Engineer: The target is a DUF4406 domain-containing protein, with this sequence: MKKAMLSQPMAGKTDEEIVATREKAIKVLEEKGYEVVNTLFTDEWYSTDAMKERGVVQIPLCFLAKSLENMSLCHAAYFCKGWENARGCKIEHDAAVAYGLDIIYEEA

The starting antibody Fv is: VH: QVQLVQSGAEVKKPGSSVKVSCKASGYTFTEYYISWVRQAPGQGLEWIGGINPYDGKTNYNAKFQGRVTITVDKSTTTAYMELSSLRSEDTAVYFCARVEGDYGYIVETVWGQGTTVTVSS VL: DIQMTQSPSSLSASVGDRVTITCKASQSIKERLAWYQQKPGKAPKFLIYAAIPDKSGVPDRFSGSGSGTDFTLTISSLQPEDFATYFCQQLRKYPFTFGQGTKLEIK

Backbone model:
């Protein structure tokens, strides 16, 4: 089964908004035949304390690094509305384009 | 480089409306959320609402719902906040701010200089 | 609405002191808390979100900690430019409420 990653803006959004957007996107991707790579980094390894303890200085960059690693497993990348408003989403988009992933955008 | 310039101070009578502008420059206007915050004299900060300039979607503090309208004009890269049915307690400095996010984090904000609105008879 | 309560409301301190300001939420906001600095007559300046400082303009002496309902801003060695009012803001649920502020004054 082909895999896809999900790129969604999160800053300035409630957890309920983030979850709802994610669930909608997962449905779309599964209907298209993709397995969605989980991009919520809830593991203790990615807690602020754990990252600082292992010497991470640029914490959002650490998340970007993991996101790009997940992208390497994927055939496609899905971009939620408002991705243009988030630094990480813009970098993920540039990477997906440059490395030839199928690009899927959330419909208006 | 990145700059938000707000309109000048206003003196208004109770019951009237005020429309504060926030002119953005030095960046791609539609790529950043705009938030509006106010501060009454000698008091703390109060979130009014915000807008995504890409699609015009707004969120408002329910305290102001029905009296506030936040809009953007993409062609002039300007955000607006209009507050109607003004009362003396609406006397405040009104700020616009550009908000940048990264993986759920706020990583930067850039603020306008503030607009003083005085509501008095 | 989620109420944000800061302690203390004001604080007098000397240059070089370690200063701690707390912010308590009326319900869990997870890690979704921002800290701002505001000097008289100026717009607020963003310092820290989710215990992560703004890397481009926040000195290392500023740090944030906490999750859930109890949060702390610490200034490890106070400098003359740190005398200001500090605000917390929750970004978990609308409306995104601020604490009432903590005024930090020179002793």
């Amino acid at each position: 089964m082909k895999k896809a990653m999900l790129s969604q803006p999160m800053a300035g959004k409630t957890d309920e908004e983030i979850v709802a957007t994610r669930e909608k996107a997962i449905k779309v991707l599964e209907e298209k035949g993709y397995e969605v790579v989980n991009t919520l980094f809830t593991d203790e390894w990615y807690s602020t304390d754990a990252m600082k303890e292992r010497g991470v200085v640029q914490i959002p960059l650490c998340f970007l690094a993991k996101s790009l690693e997940n992208m390497s497993l994927c055939h496609a990348a899905y971009f939620c509305k408002g991705w243009e408003n988030a630094r990480g989403c813009k970098i993920e988009h540039d990477a997906a384009v440059a490395y030839g992933l199928d690009i899927i955008y959330e419909e208006a | 480089q990145v700059q938000l310039v707000q309109s000048g101070a206003e003196v208004k009578k109770p019951g009237s409306s005020v429309k504060v502008s926030c002119k953005a420059s030095g960046y791609t206007f539609t790529e950043y959320y705009i938030s509006w915050v106010r501060q009454a004299p000698g008091q703390g900060l109060e979130w009014i609402g915000g807008i995504n300039p890409y699609d015009g979607k707004t969120n408002y503090n329910a305290k102001f719902q029905g009296r506030v309208t936040i809009t953007v004009d993409k062609s002039t890269t300007t955000a607006y906040m209009e507050l109607s049915s003004l009362r003396s307690e609406d006397t405040a400095v009104y700020f616009c701010a550009r908000v940048e996010g990264d993986y759920g984090y706020i990583v930067e904000t850039v603020w306008g200089q503030g607009t003083t609105v005085t509501v008095s008879s | 609405d989620i109420q944000m309560t800061q302690s203390p409301s004001s604080l007098s301190a000397s240059v070089g002191d370690r200063v701690t300001i707390t912010c308590k939420a009326s319900q869990s906001i997870k890690e979704r808390l921002a800290w701002y600095q505001q000097k008289p007559g100026k717009a607020p300046k963003f310092l820290i979100y989710a215990a992560i400082p703004d890397k481009s303009g926040v000195p290392d002496r500023f740090s944030g900690s906490g999750s859930g309902t109890d949060f702390t801003l610490t200034i490890s060695s106070l400098q003359p430019e740190d005398f200001a009012t500090y605000f917390c803001q929750q970004l978990r649920k609308y409306p995104f409420t601020f604490g009432q502020g903590t005024k930090l004054e020179i002793k």

Analyst: All structures here are computed models, and the binding outcomes are predictions drawn from them, not measurements.

Engineer: Numbering each chain sequentially, with H: for heavy, L: for light and no prefix for the target, does H:Val107Glu give the target a stronger partner than the starting design?

Analyst: Yes, a stronger partner is predicted. The start has no reliably modelled binding position, so the valine's contacts are unknown. The new glutamate in CDR-H3 rests against Pro60 and forms a salt bridge with Arg87, which may help settle the loop on the target. This variant becomes the running best.

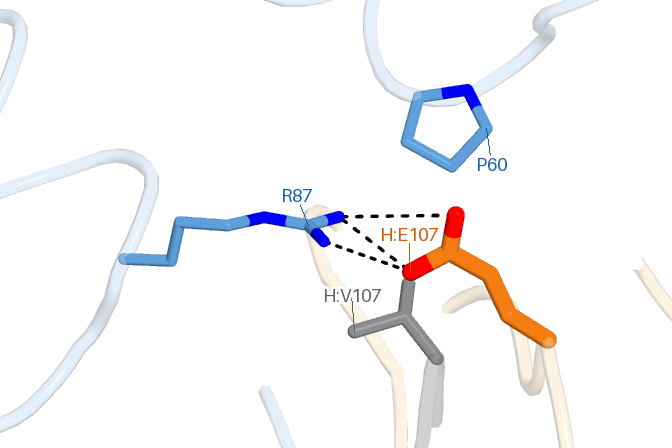
H:Val107Glu is shown with Pro60 and Arg87, the old side chain in gray, the new one in orange and the target's residues in blue. Here and below, any dashes link polar atoms that lie close in one sampled model; the discussion ignores those that don't recur across predictions.

Engineer: Does L:Arg32Tyr tend to improve or spoil binding?

Analyst: It is predicted to do neither, so the running best stays. In CDR-L1, tyrosine still lies against Asp15 but cannot make arginine's salt bridge to it. That charge pair seems dispensable, though a new backbone hydrogen bond from L:Ala50 to Thr48 may compensate.

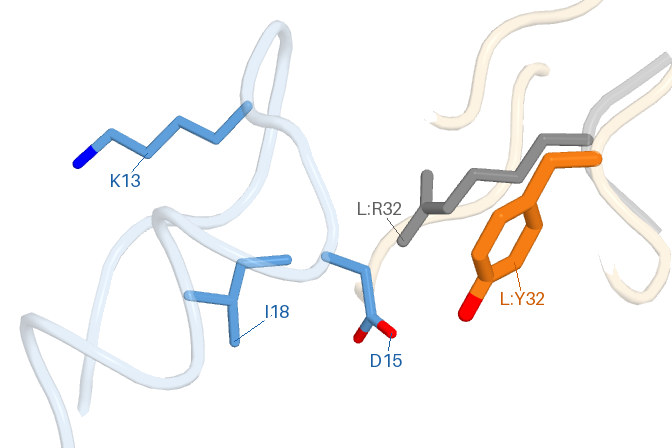
L:Arg32Tyr is shown with target residues Lys13, Asp15 and Ile18.

Engineer: Is the H:Thr30Tyr variant predicted to bind more strongly?

Analyst: No, its predicted binding is comparable, and it is not kept. The CDR-H1 threonine hydrogen-bonds to Asn85 through both backbone and side chain, whereas tyrosine packs against it. The trade looks roughly even.

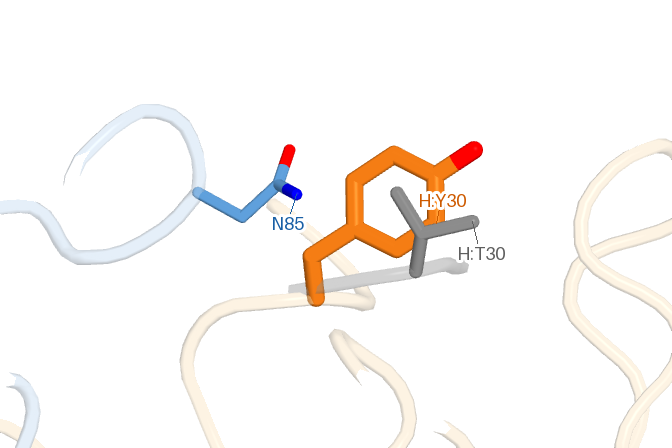
H:Thr30Tyr is shown with the target's Asn85.

Engineer: Does L:Ala51Tyr make a stronger partner than the running best?

Analyst: No, an equivalent one in the model, so alanine stays. This CDR-L2 alanine makes a backbone hydrogen bond to Lys52. Tyrosine reaches Thr48, Lys52 and Ile59 and hydrogen-bonds to the backbones of Lys52 and Val56. The contacts do not explain why this broader footprint brings no gain.

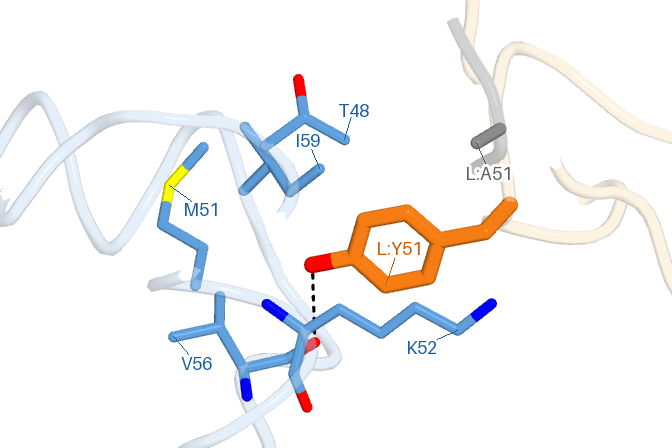
L:Ala51Tyr is shown with target residues including Thr48, Lys52, Val56 and Ile59.

Engineer: Do H:Tyr33Ala and L:Tyr94Arg together improve or spoil binding?

Analyst: They greatly improve predicted binding, and both enter the running best. In CDR-L3, arginine keeps tyrosine's contact with Thr14, replaces its hydrogen bond to Glu17 with a salt bridge, and bonds to the Gly12 backbone. In CDR-H1, a tyrosine with no lasting target contact becomes an alanine that grazes Ala11 and Gly12. H:Asn52 also comes to meet Gly12, so removing the ring may let that target loop sit closer. Neither mutation can take the credit alone.

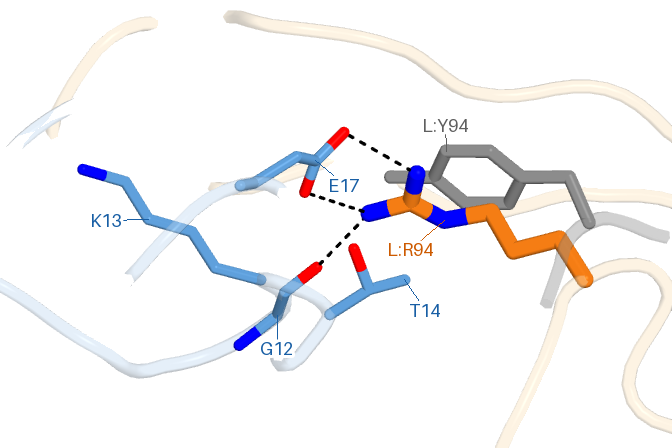
L:Tyr94Arg is shown with the target's Gly12, Lys13, Thr14 and Glu17.

Engineer: Is the variant with H:Thr109Ile and L:Arg94Tyr predicted to bind more strongly?

Analyst: No, it is predicted to bind more weakly and is dropped. The restored tyrosine still reaches Gly12 and Thr14, with a hydrogen bond to Glu17 in place of the salt bridge. Neither residue at H:109 holds a target contact, but isoleucine could affect the shape of CDR-H3, so the cause remains open.

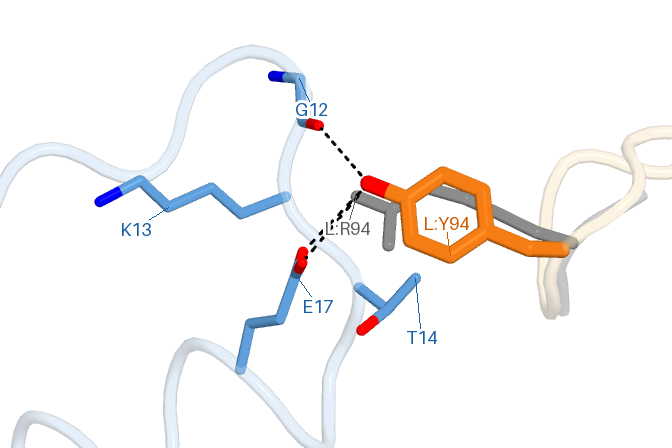
L:Arg94Tyr is shown with the target's Gly12, Lys13, Thr14 and Glu17.

Engineer: Do H:Gly101Asn and H:Tyr103Arg give the target a stronger partner?

Analyst: No, a far weaker one is predicted, and neither is kept. H:Tyr103 in CDR-H3 nestles among Met10, Phe41, Pro60, Phe63, Leu64 and Gly88 and hydrogen-bonds to Glu92. Arginine pairs with Glu92 and bonds to Ser67, but loses Pro60, Leu64 and Gly88. This largely hydrophobic pocket probably suits a ring better than a charge. H:Gly101 only brushes Ala11, while asparagine presses against it and bonds to the Lys13 backbone, though losing glycine's flexibility may also carry a cost.

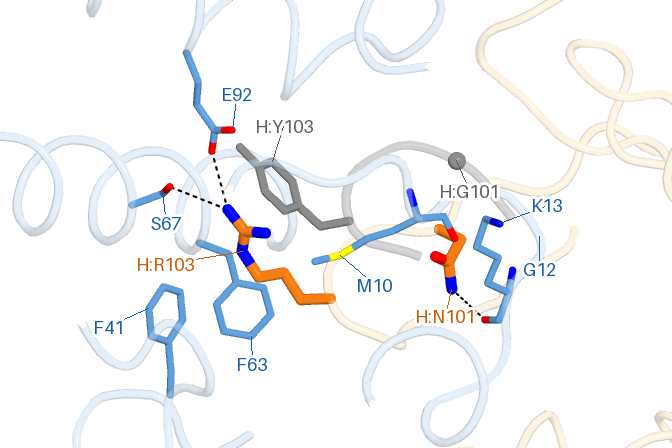
H:Tyr103Arg and H:Gly101Asn are shown with target residues including Met10, Lys13, Phe41, Phe63, Ser67 and Glu92.

Engineer: Does combining H:Asn52Ser, H:Tyr103Asn and H:Tyr105Leu improve or spoil binding?

Analyst: It badly spoils predicted binding, so the running best stands. Beforehand, H:Asn52 in CDR-H2 touches Gly12, H:Tyr103 fills its pocket, and H:Tyr105 covers Ile59 and Pro60 on a target helix. Afterwards, the antibody cannot be placed with confidence. Losing both CDR-H3 rings is a plausible cause, but the effects cannot be separated.

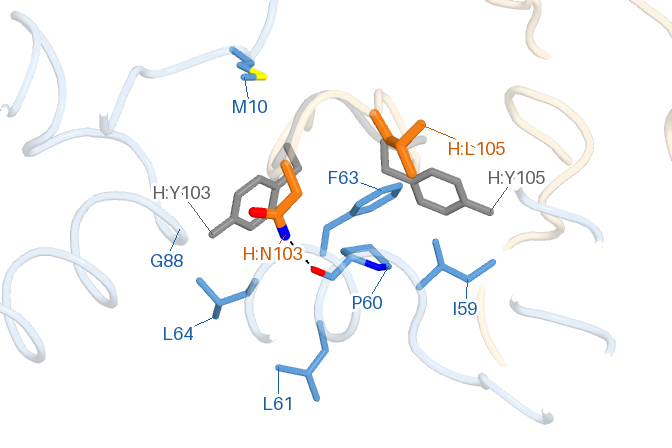
H:Tyr103Asn and H:Tyr105Leu are shown with target residues including Met10, Ile59, Pro60, Phe63 and Leu64.

Engineer: Is the L:Arg92Asn variant predicted to bind more strongly?

Analyst: No, it appears comparable in the model, and arginine stays. This CDR-L3 arginine forms salt bridges with Asp15 and Glu16, while asparagine makes no persistent contact. Those bridges may contribute little, as is common when water competes for surface charges.

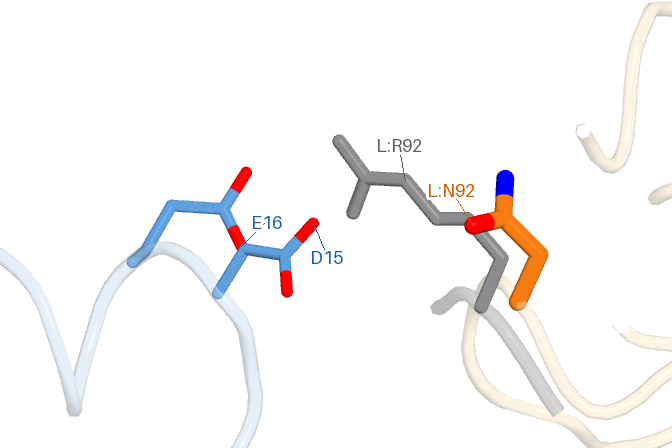
L:Arg92Asn is shown with the target's Asp15 and Glu16.

Engineer: Does L:Arg94His tend to help or harm binding?

Analyst: Neither, by the prediction, so the running best is unchanged. Histidine keeps the Thr14 contact but gives up the Glu17 salt bridge and the bond to Gly12. Meanwhile H:Asp55 gains a salt bridge with Lys13, perhaps offsetting the loss. Arginine's charge pair therefore does not look essential.

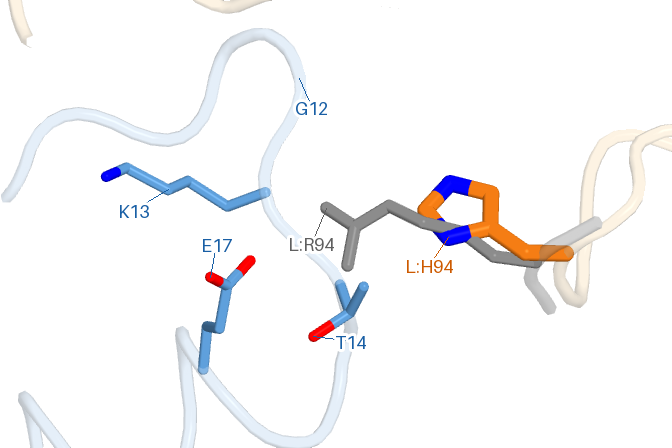
L:Arg94His is shown with the target's Gly12, Lys13, Thr14 and Glu17.

Engineer: Do H:Asp102Lys, H:Tyr105Ser and L:Arg32His make a stronger partner?

Analyst: No, a much weaker one is predicted, and the variant is set aside. In the running best, H:Asp102 in CDR-H3 pairs with Arg87 and bonds to the Gly88 backbone, H:Tyr105 covers Ile59 and Pro60, and L:Arg32 pairs with Asp15. The variant yields no dependable complex, so I can only infer that lysine is repelled by Arg87 or that serine leaves the hydrophobic patch bare.

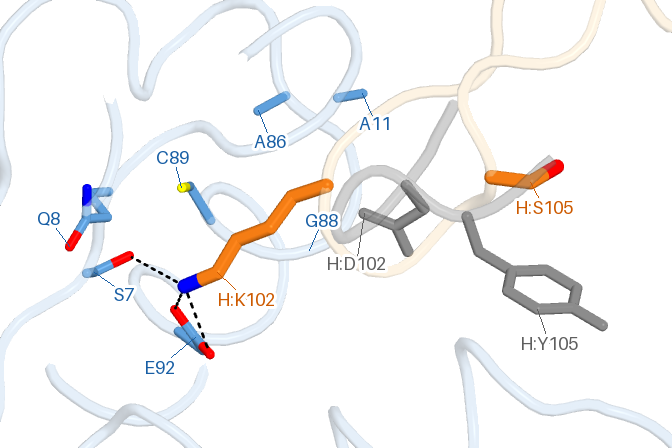
H:Asp102Lys and H:Tyr105Ser are shown with target residues including Ala11, Ala86, Gly88 and Glu92.

Engineer: Do H:Asp102Trp, H:Tyr105Trp and L:Arg92Asn improve or spoil binding?

Analyst: They severely spoil predicted binding, and none is carried forward. The modelled arrangement is too uncertain to show what replaces the contacts with Arg87, Gly88, Ile59 and Pro60. Since L:Arg92Asn alone changes little, suspicion falls on the tryptophans, which remove an acid facing Arg87 and may crowd the loop.

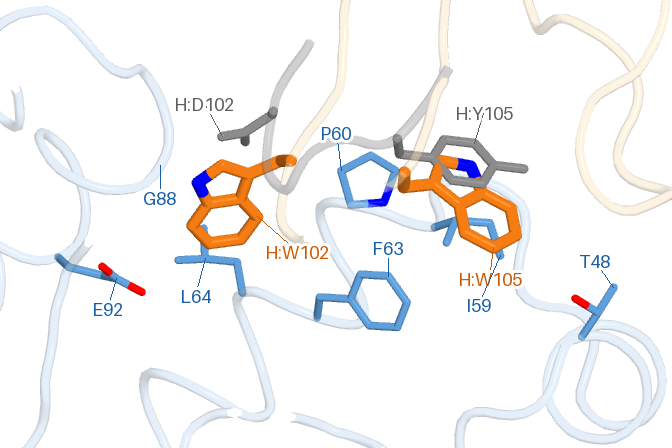
H:Asp102Trp and H:Tyr105Trp are shown with target residues including Ile59, Pro60, Phe63 and Gly88.

Engineer: Is the variant with H:Glu31Asp, H:Tyr103Gly and L:Arg92Lys predicted to bind more strongly?

Analyst: No, it is predicted to bind far more weakly, with no trustworthy placement on the target, and is dropped. H:Glu31 in CDR-H1 otherwise touches Arg87 and pairs with Lys90, while L:Arg92 pairs with Asp15 and Glu16. Both their replacements preserve charge. Glycine at H:103 removes the whole pocket-filling side chain, making it the likeliest cause, though it is not tested alone.

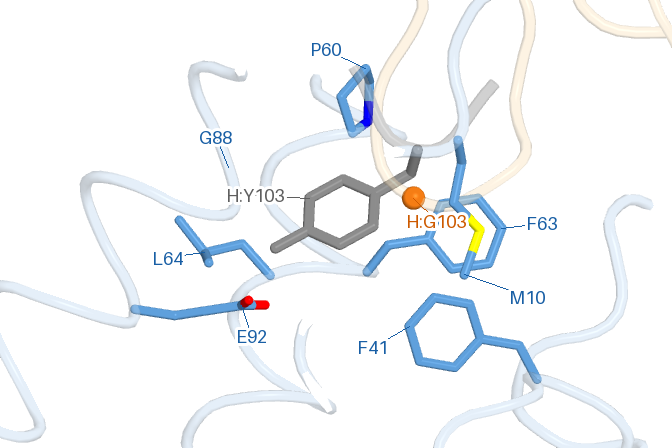
H:Tyr103Gly is shown with target residues including Met10, Phe41, Phe63, Leu64 and Glu92.

Engineer: Do H:Asn52Ile, H:Lys57Asp and L:Ala51Gly give the target a stronger partner?

Analyst: Yes, a stronger one is predicted, and all three join the running best. In CDR-H2, isoleucine extends asparagine's Gly12 contact to Lys13, while H:Tyr54 shifts from Ala11 to Gly82. H:Asp57 puts a negative charge near Glu17, which lysine only skims, and that hardly explains a gain. L:Gly51 keeps the backbone bond to Lys52, and the framework's L:Gly64 adds another. This variant alone cannot show which mutation helps.

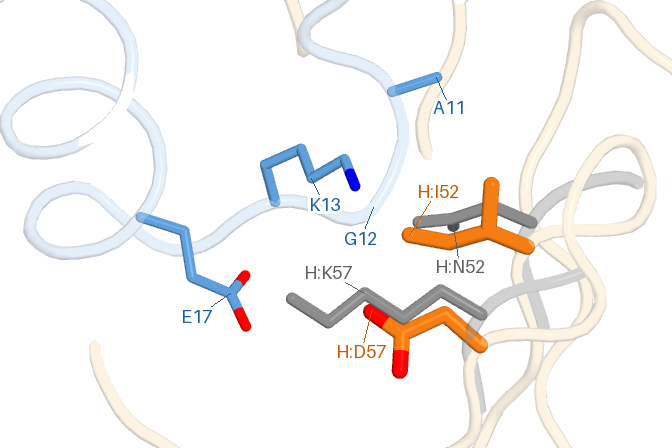
H:Asn52Ile and H:Lys57Asp are shown with the target's Ala11, Gly12, Lys13 and Glu17.

Engineer: Does H:Tyr105Phe tend to improve or spoil binding?

Analyst: It is predicted to spoil it, so tyrosine stays. Phenylalanine retains Ile59 and Pro60 but loses the Phe63 contact that tyrosine now makes, and H:Glu100 comes away from Ala11 and Gly12. The hydroxyl shows no hydrogen bond to the target, so it may matter through reach or loop positioning.

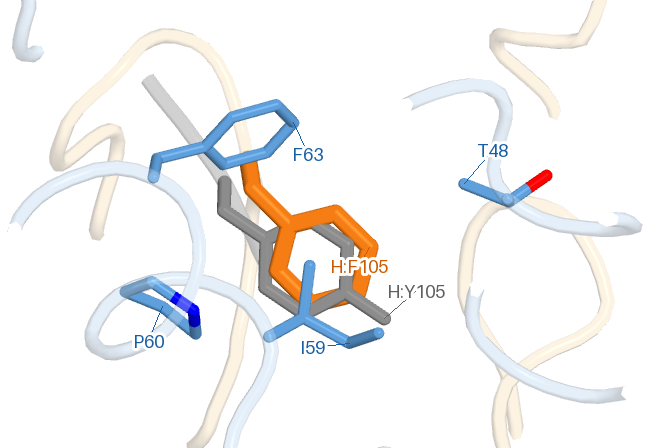
H:Tyr105Phe is shown with the target's Thr48, Ile59, Pro60 and Phe63.

Engineer: Is the H:Ile52Asn variant predicted to bind more strongly?

Analyst: No, its predicted binding is weaker, and isoleucine stays. Asparagine touches Gly12 but not Lys13, H:Tyr54 returns to Ala11, and H:Asp102 loses contact with Pro60. This single reversal shows that isoleucine contributes, probably because its nonpolar branch fits along the Gly12 and Lys13 loop.

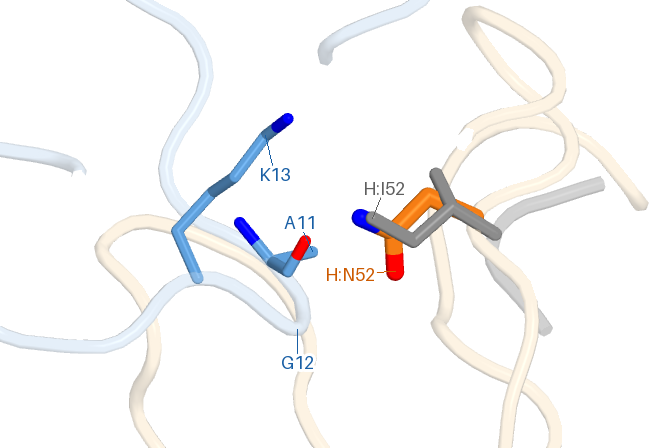
H:Ile52Asn is shown with the target's Ala11, Gly12 and Lys13.

Engineer: Which design ranks best overall?

Analyst: The one carrying H:Tyr33Ala, H:Asn52Ile, H:Lys57Asp, H:Val107Glu, L:Ala51Gly and L:Tyr94Arg. It is predicted to bind far better than the start, with a confidently modelled interface. Its sequence is: VH: QVQLVQSGAEVKKPGSSVKVSCKASGYTFTEYAISWVRQAPGQGLEWIGGIIPYDGDTNYNAKFQGRVTITVDKSTTTAYMELSSLRSEDTAVYFCARVEGDYGYIEETVWGQGTTVTVSS VL: DIQMTQSPSSLSASVGDRVTITCKASQSIKERLAWYQQKPGKAPKFLIYAGIPDKSGVPDRFSGSGSGTDFTLTISSLQPEDFATYFCQQLRKRPFTFGQGTKLEIK

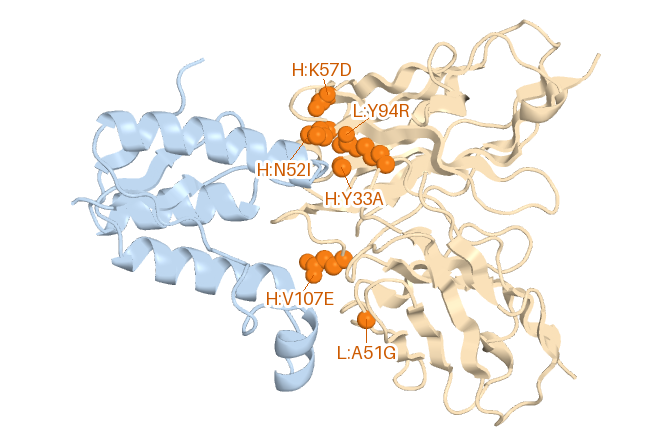
The whole final complex is shown with the target in pale blue, the binder in pale orange and the side chains that differ from the start as orange spheres.

Engineer: What does this target want from a binder?

Analyst: The predictions favor an interface centered on CDR-H3. They prefer tyrosine at H:103 for the hydrophobic pocket and Glu92, tyrosine at H:105 over Ile59, Pro60 and Phe63, and acids at H:102 and H:107 around Pro60 and Arg87, although neither acid keeps its salt bridge in the final model. Along the target's Ala11 to Glu17 stretch, they favor isoleucine at H:52 and a small H:Ala33 combined with L:Arg94, where histidine does about as well. Individual light-chain salt bridges to Asp15 and Glu16 appear optional, and tyrosines at H:30 or L:51 add no predicted benefit. The models argue against removing the hydroxyl at H:105 and, on the evidence of combined mutations, against shrinking or charging H:103 or putting a positive or bulky residue at H:102.